Case Study: A Small Three-Strand Minibinder on a Response Regulatory Domain

The target is a response regulatory domain-containing protein from Flavobacteriales, a member of the family that typically relays signals through phosphorylation of an aspartate.

Target sequence: MNKEFLNVIVADNDENTLIFFKNILKELKISIKVQCFTNGKDLMRYLNNDDAVVPELVFIKYTIPGKESMECLEEIESNPKFNNMVTVIFSEAIPENEVEDIFVKGANIYMKKPECFEKLKKVLTDIITINWQYHTSGLNIDNFILKV

The site poses a mixed chemical problem. Target helices offer oily side chains (V99, F103, I127, I130) beside acidic ones (E96, E100, D126), and between them runs a strand, I109 to K112, whose backbone can pair with a strand from a partner. A binder must cover the oil, answer the charge and respect the backbone at once. The starting design, a 72-residue minibinder, lays helix 1 along D126 to Q133 and strand 1 beside N108 and Y110.

Starting binder sequence: MIKEILKTIIKLLFENPGSGIFFKFPNGSFMVQLEDDKLKVYFKKGSVDEEEMEEFIKEFSELFEEYKKEKQ

The predicted pose of the binder on its target:
């Protein structure tokens, strides 16, 4: 796929966090179009719309209100149109069994959200780089496994 | 190449401990997480080709140790 930019969704009820994500993503060398939602219900209403552009990457806060993040993951995992979409669940520190639940529900990445803006910028840069490498290499979830 | 992706993943895990990356295979899946400078690996078993998974984990672990040496 020949990509000129990434479509990224961020879902978090904390508008200050959304502002930080937007500012960080604007500063990256990769062109990024960011769309934000403040609850899981509006997020899934958008994604389930046949006219929606399926993003390459979606960040969902673990404790997003409305529709719970794990319920959002179940819907995403059950729909083949999202097979190439990278799903990141993020939170401050949570118990290991909850991280394992995120894994079982089908997320691709769990991001422990750092408290510092500079660390957040660094981790978001890494996640975007992974996603860009994934989409520009011709890989997808079905062939990511293969012969290393 | 997949090695470039793996190197970026390793950088992320090392620089943001507590984060996790989930690898999904047709025959199984595993999660990699860094806690207290130790690489933790969890498996979700099914009809799994364990040799393919072991080879992948070996390659990933070698890259991780290489990265760790460079940072020390």
């Amino acid at each position: 796929m020949n990509k000129e930019f990434l479509n990224v969704i961020v879902a978090d009820n904390d508008e200050n966090t959304l502002i930080f994500f937007k500012n960080i993503l604007k500063e990256l060398k990769i062109s990024i179009k960011v769309q934000c939602f403040t609850n899981g219900k509006d997020l899934m209403r958008y994604l389930n719309n046949d006219d929606a552009v399926v993003p390459e990457l979606v960040f969902i806060k673990y404790t997003i209100p409305g529709k719970e993040s794990m319920e959002c993951l179940e819907e995403i995992e059950s729909n083949p149109k999202f097979n190439n979409m990278v799903t990141v669940i993020f939170s401050e520190a949570i118990p290991e069994n909850e991280v394992e639940d995120i894994f079982v529900k089908g997320a691709n990445i769990y991001m422990k959200k750092p408290e510092c803006f500079e660390k957040l910028k660094k981790v978001l840069t890494d996640i975007i780089t992974i996603n860009w490498q994934y989409h520009t290499s011709g890989l997808n979830i079905d062939n990511f496994i293969l012969k290393v | 190449m997949i090695k470039e992706i793996l190197k970026t993943i390793i950088k992320l895990l090392f620089e943001n401990p507590g984060s996790g990356i989930f690898f999904k295979f047709p025959n199984g899946s595993f999660m990699v997480q860094l806690e207290d400078d130790k690489l933790k690996v969890y498996f979700k078993k099914g009809s799994v080709d364990e040799e393919e998974m072991e080879e992948f984990i070996k390659e990933f672990s070698e890259l991780f140790e290489e990265y760790k040496k460079e940072k020390q």

Nothing here was measured in a laboratory: the structures are computed, and each effect is a call from a structure prediction model's view of the interface. Each variant is compared with the working design, the best found so far.

1. L12Q and F30A on the target: probable impairment, and a large one by prediction. The working design stays as it was. L12, on helix 1, rests against target V123, D126 and I127, while F30, on strand 2, only grazes F103. With both replacements, the model no longer places the binder with confidence, so there are no new contacts to read. Q12 puts a polar side chain where an oily one was buried, which may contribute, but the pair cannot be separated.

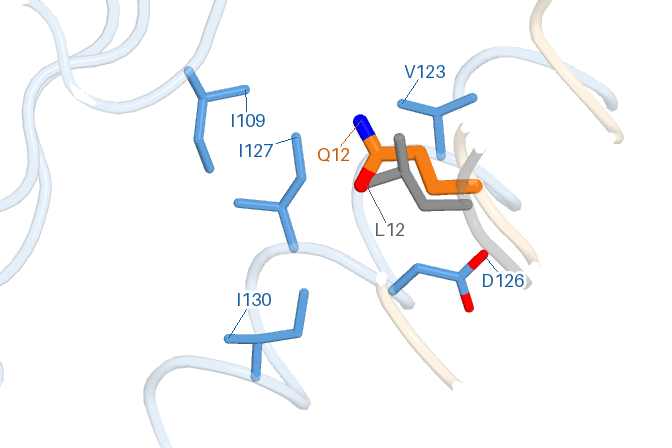
L12Q near target V123, D126 and I127, with the old side chain in gray, the new one in orange and the target's residues in blue. Here and below, any dashes link polar atoms that lie close in one sampled model; the discussion ignores those that don't recur across predictions.

2. Once L12F, G20A, K24R and K44M are introduced, the binder becomes a tighter binder, by prediction, and this variant is the new working design. On helix 1, F12 keeps the contacts of L12 and adds I109. On strand 1, A20 keeps its backbone pairing with Y110, while R24 gives up K24's salt bridge with E77 for side-chain hydrogen bonds to the backbone of F103 and A107. In the loop after strand 3, M44 touches E100 as well as F103. Larger apolar surface is a likely help, though no single replacement can claim the gain.

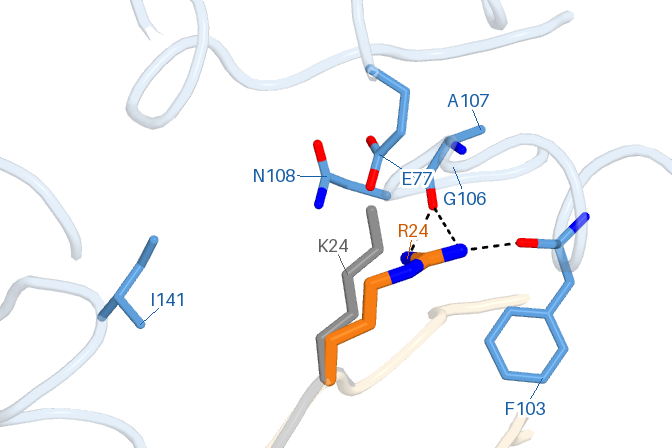
K24R near target E77, F103, G106 and A107.

3. Carrying I2M and F25M, the binder forms an interaction with the target that is predicted to match that of the working design, which is kept. At the start of helix 1, I2 only brushes L139, whereas M2 reaches L146. On strand 1, F25 lies against F144 and I145, and M25 holds only F144. Both replacements exchange one apolar side chain for another, which may be why little changes.

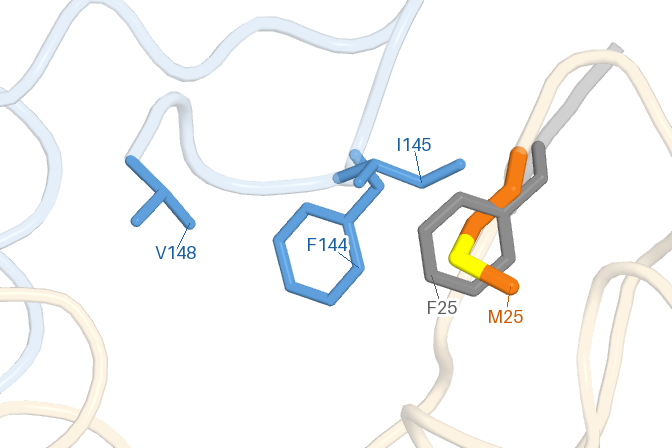
F25M near target F144 and I145.

4. K11F, F22L, P26H and Q33N on the target: probable impairment, as modelled, so the working design is retained. F22, in the middle of strand 1, touches seven target residues, from V99 and F103 to Y110; L22 keeps only F103 and N108, plus the backbone pairing with N108. On helix 1, F11 loses K11's salt bridge with D126. H26 barely meets I145, and N33 loses Q33's light touch on E96 and V99. The smaller L22 and the missing charge pair are plausible causes, not isolated ones.

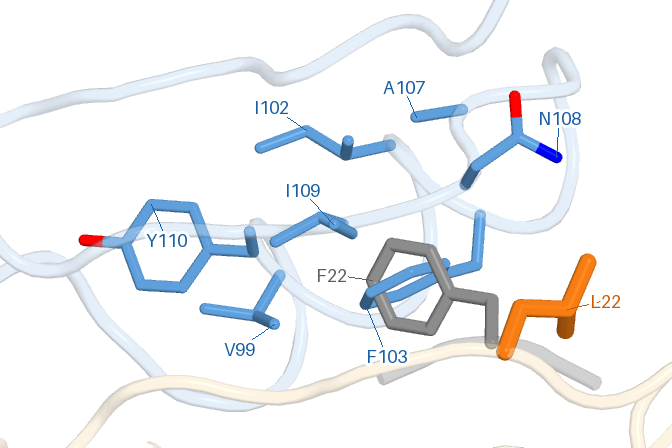
F22L near target V99, F103, N108 and Y110.

5. Once F25W and Q33S are introduced, the binder becomes a weaker binder, by prediction, and is set aside. W25 still meets F144 but not I145, and S33, on strand 2, has no lasting contact where Q33 lightly touched E96 and V99. Elsewhere K40 and Y42 both engage E96, yet the prediction still falls. The larger ring at position 25 may fit less well, and S33 may simply be too short to reach.

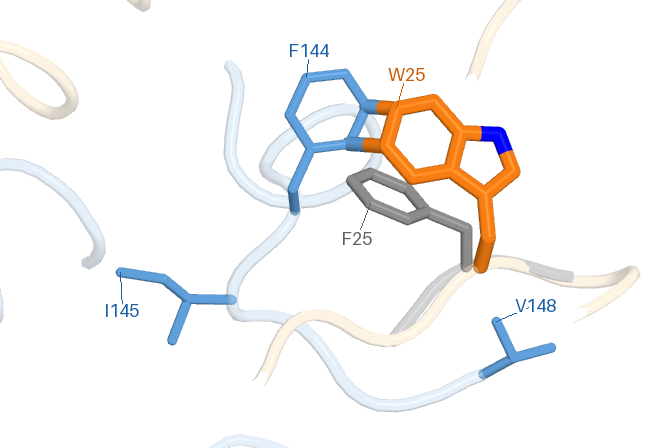
F25W near target F144 and I145.

6. Carrying M1S and E50D, the binder forms an interaction with the target that is predicted to be stronger than that of the working design, and it takes over that role. Neither the chain's first residue nor loop position 50 has a lasting contact with the target, before or after. The only recorded gain is R24 meeting V148. The contacts therefore do not explain the result.

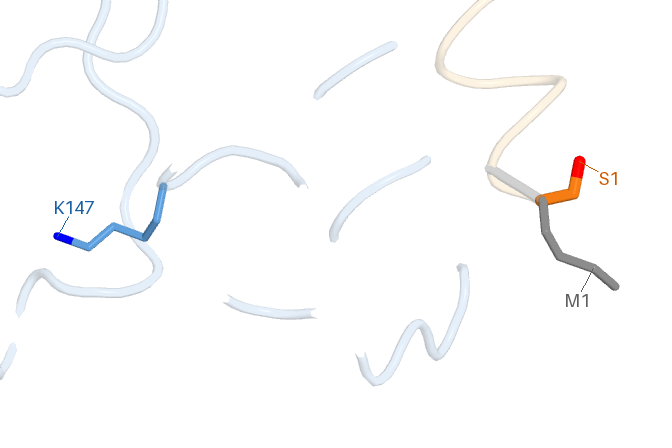
M1S, with target K147 drawn nearby.

7. T8H and A20I on the target: probable impairment, and a large one by prediction; the working design stands. On helix 1, T8 touches D126, T129 and I130 and hydrogen-bonds to Q133. H8 touches Q133 but loses that bond and the contact with D126. On strand 1, I20 keeps the backbone pairing with Y110 and adds V99. More contact at position 20 does not rescue the variant; either bulkier side chain may be a poor fit.

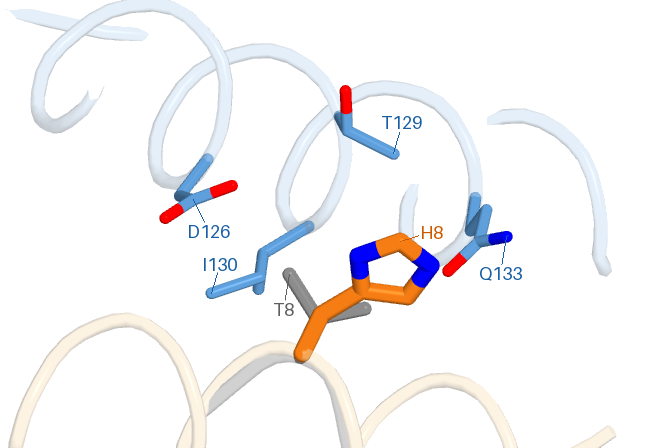
T8H near target D126, T129, I130 and Q133.

8. Once I5L and I21M are introduced, the binder becomes neither a tighter nor a weaker binder, as predicted, and the working design is unchanged. On helix 1, L5 keeps I5's contact with Q133 and adds I130. On strand 1, M21 keeps I109 and also reaches I130, which F12 now touches too. Apolar side chains replace apolar ones, so the chemistry is much the same, and the extra contacts bring no predicted gain.

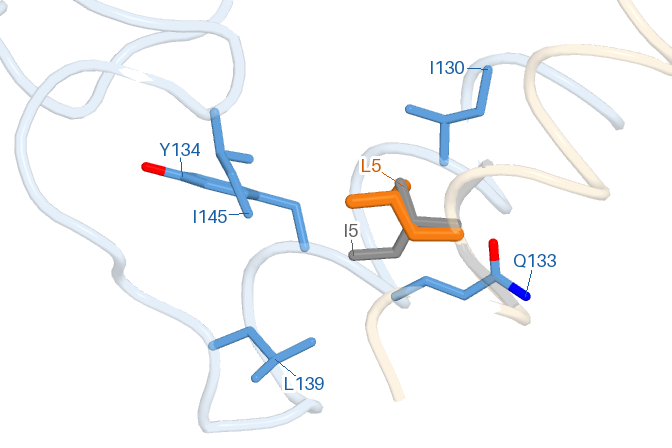
I5L near target I130 and Q133.

9. Carrying E4D and S19Q, the binder forms an interaction with the target that is predicted to be far weaker than that of the working design, which is kept. E4, on helix 1, barely meets Q133. S19, in the loop before strand 1, uses its side chain to hydrogen-bond to the backbone of K112. The model has no trusted placement for the variant, so the new contacts are unknown. The longer Q19 may crowd this turn, but E4D is not excluded as a cause.

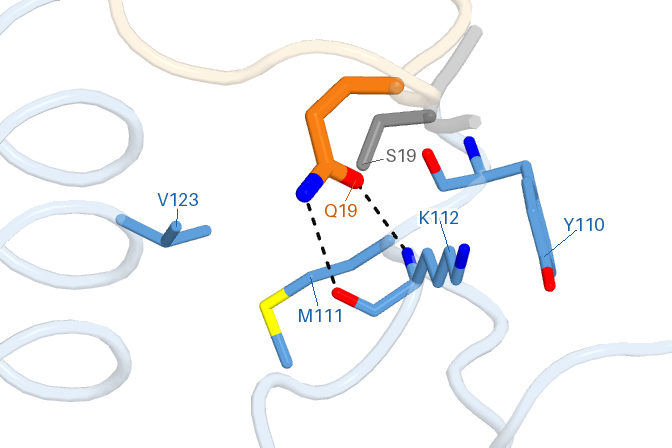
S19Q near target Y110, M111 and K112.

10. I5K, K11H, N16Q and F25I on the target: probable impairment, again large in the prediction, and the working design remains. K5 gains F144 and a hydrogen bond to S137, and Q16, in the loop after helix 1, keeps its bond to the backbone of K112. Against that, H11 hydrogen-bonds to D126 but loses K11's salt bridge, I25 loses F144, and T8 loses its bond to Q133. The weaker charge pairing and smaller side chain at 25 may matter; the four effects cannot be divided.

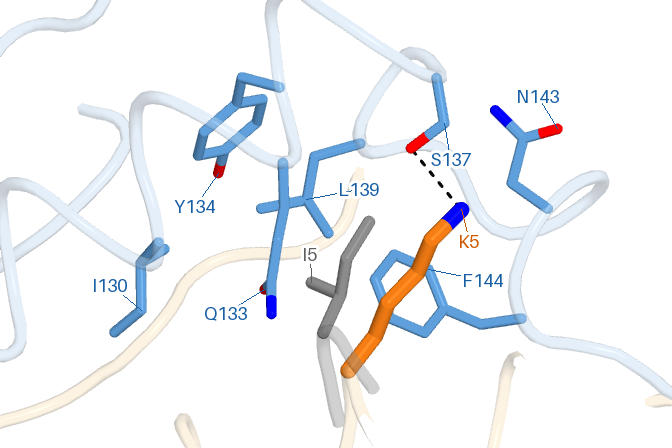
I5K near target Q133, S137 and F144.

11. Once E4D and A20T are introduced, the binder becomes a weaker binder, by prediction, and is not carried forward. D4 touches Q133 as lightly as E4 did. T20 keeps the backbone pairing with Y110 and adds V99, while M44 loses V104. The contacts give no clear reason, though a larger, more polar side chain at position 20 may suit this strand less.

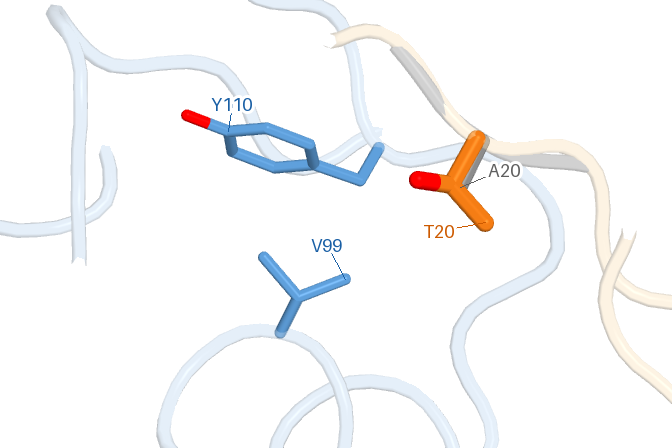
A20T near target V99 and Y110.

12. Carrying F30K and F56H, the binder forms an interaction with the target that is predicted to be far weaker than that of the working design, which stays in place. K30 grazes F103 just as F30 did. On helix 2, F56 meets F144, and H56 has no lasting contact. R24 also loses V148. Losing an aromatic contact at F144 may contribute, but so large a drop is not explained by the contacts alone.

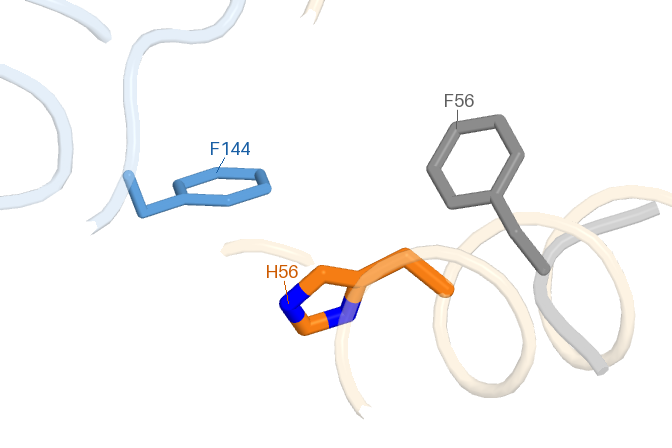
F56H near target F144.

13. F22Y and F25L on the target: probable impairment, with a large predicted drop, so the working design holds. Both sit on strand 1: F22 amid V99, I102, F103 and I109, F25 against F144. The model cannot settle on a placement for the variant. Y22 adds a polar hydroxyl to a largely oily pocket, a possible reason, though F25L may share the blame.

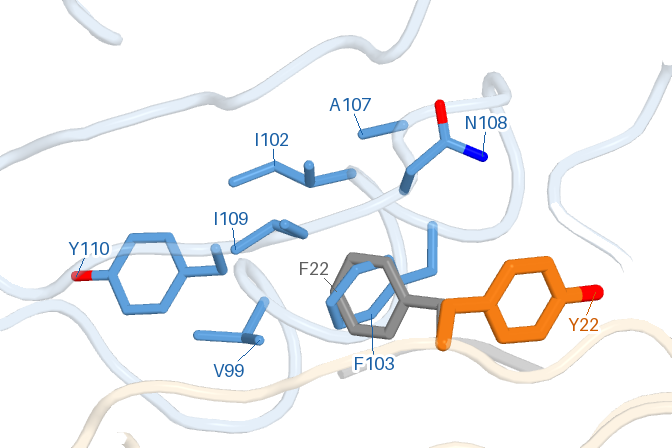
F22Y near target V99, I102, F103 and I109.

14. Once E15H and S19G are introduced, the binder becomes a tighter binder, as predicted, and this is the new working design. At the end of helix 1, E15 lies close to D126, like charge beside like. H15 instead hydrogen-bonds to D126 and touches K122. G19 gives up S19's bond to the backbone of K112, while N16 gains M111 and K112. K11 loses its salt bridge with D126. Relief of the repulsion at D126 is a plausible reason, not separable from S19G.

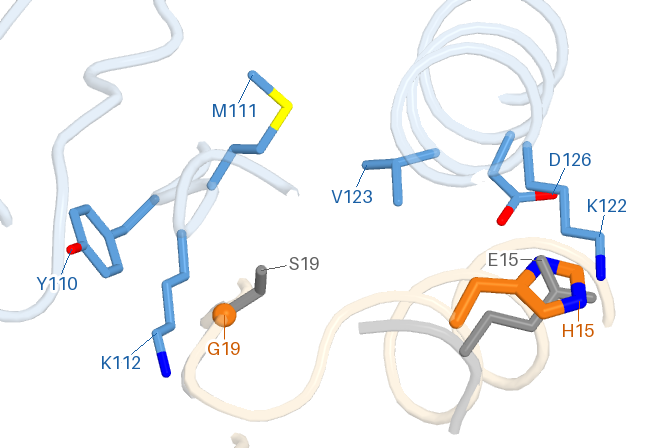
E15H and S19G near target K112, K122 and D126.

15. Carrying R24Y and Y42K, the binder forms an interaction with the target that is predicted to be stronger than that of the working design, and it replaces it. On strand 1, Y24 keeps side-chain hydrogen bonds to the backbone of F103 and A107, still covers F103 and G106, and adds A107 while giving up V148. On strand 3, Y42 has no lasting contact, whereas K42 forms a salt bridge with E100. The new pairing of opposite charges probably helps, but the two replacements were not tested apart.

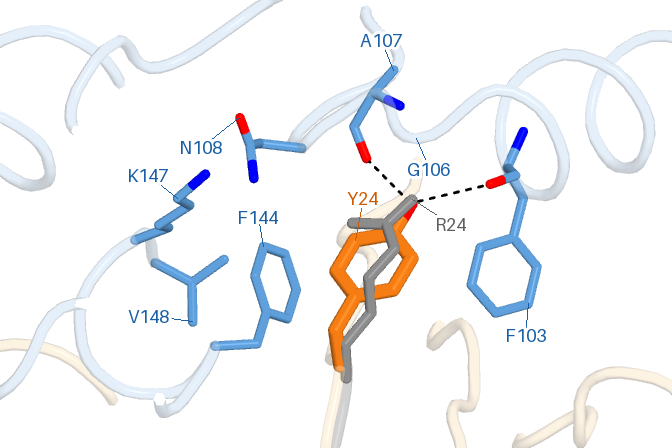
R24Y near target F103, G106 and A107.

16. F22N, F25Y, Q33H and F56Y on the target: probable impairment, by prediction, and the working design is kept. N22 retains the backbone pairing with N108 but, of seven side-chain neighbors, only F103. Y25 barely meets N143 and F144, H33 loses Q33's hydrogen bond to E96, and Y56, like F56 here, has no lasting contact. A small polar side chain at position 22 leaves oily surface uncovered, the likeliest of several possible causes.

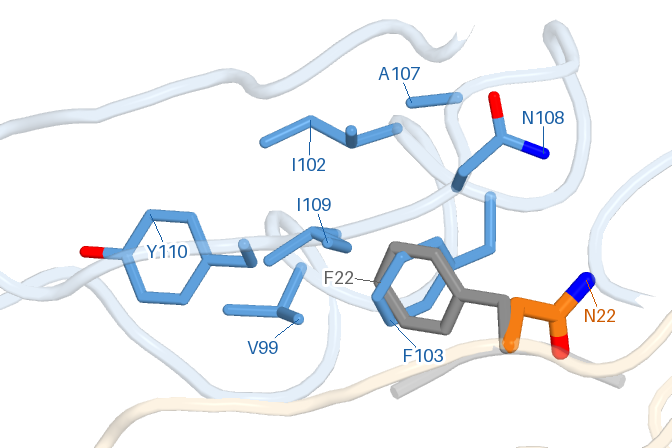
F22N near target V99, I102, F103 and I109.

The overall best is the design reached in variant 15, predicted to be far better than the start.

Final binder sequence: SIKEILKTIIKFLFHNPGGAIFFYFPNGSFMVQLEDDKLKVKFMKGSVDDEEMEEFIKEFSELFEEYKKEKQ

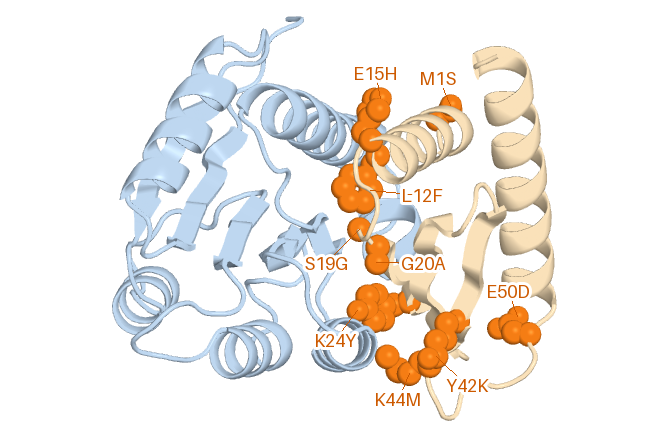
The whole final complex, with the target in pale blue, the binder in pale orange and the side chains that differ from the start as orange spheres.

What this target wants, as far as the predictions favor anything, is an oily strand and helix with charge placed at the edges. F22 carries the center: leucine, tyrosine and asparagine there all appear in weaker variants, so a full, apolar aromatic ring looks preferred among V99, F103 and I109. Position 12 favors a large apolar side chain against V123 and I127, and position 5 accepts isoleucine or leucine, while lysine appears only in a much weaker variant.

Position 20 favors something small: alanine sits in the improved designs, and isoleucine and threonine in weaker ones, even with the pairing to Y110 intact. Position 24 suits a long or aromatic side chain that can both cover F103 and hydrogen-bond to nearby backbone. At position 25, methionine is tolerated alongside I2M, but tryptophan, isoleucine, leucine and tyrosine all come with losses.

For the acidic patches, the predictions favor K42 facing E100, Q33 facing E96 and H15, rather than glutamate, beside D126. The things to avoid are polar side chains in the oily center, bulk at position 20 and changes to F30, whose replacements both accompany large losses despite its slight contact. Most of these replacements were made in company, so each lesson is a well-supported guess, not an isolated effect.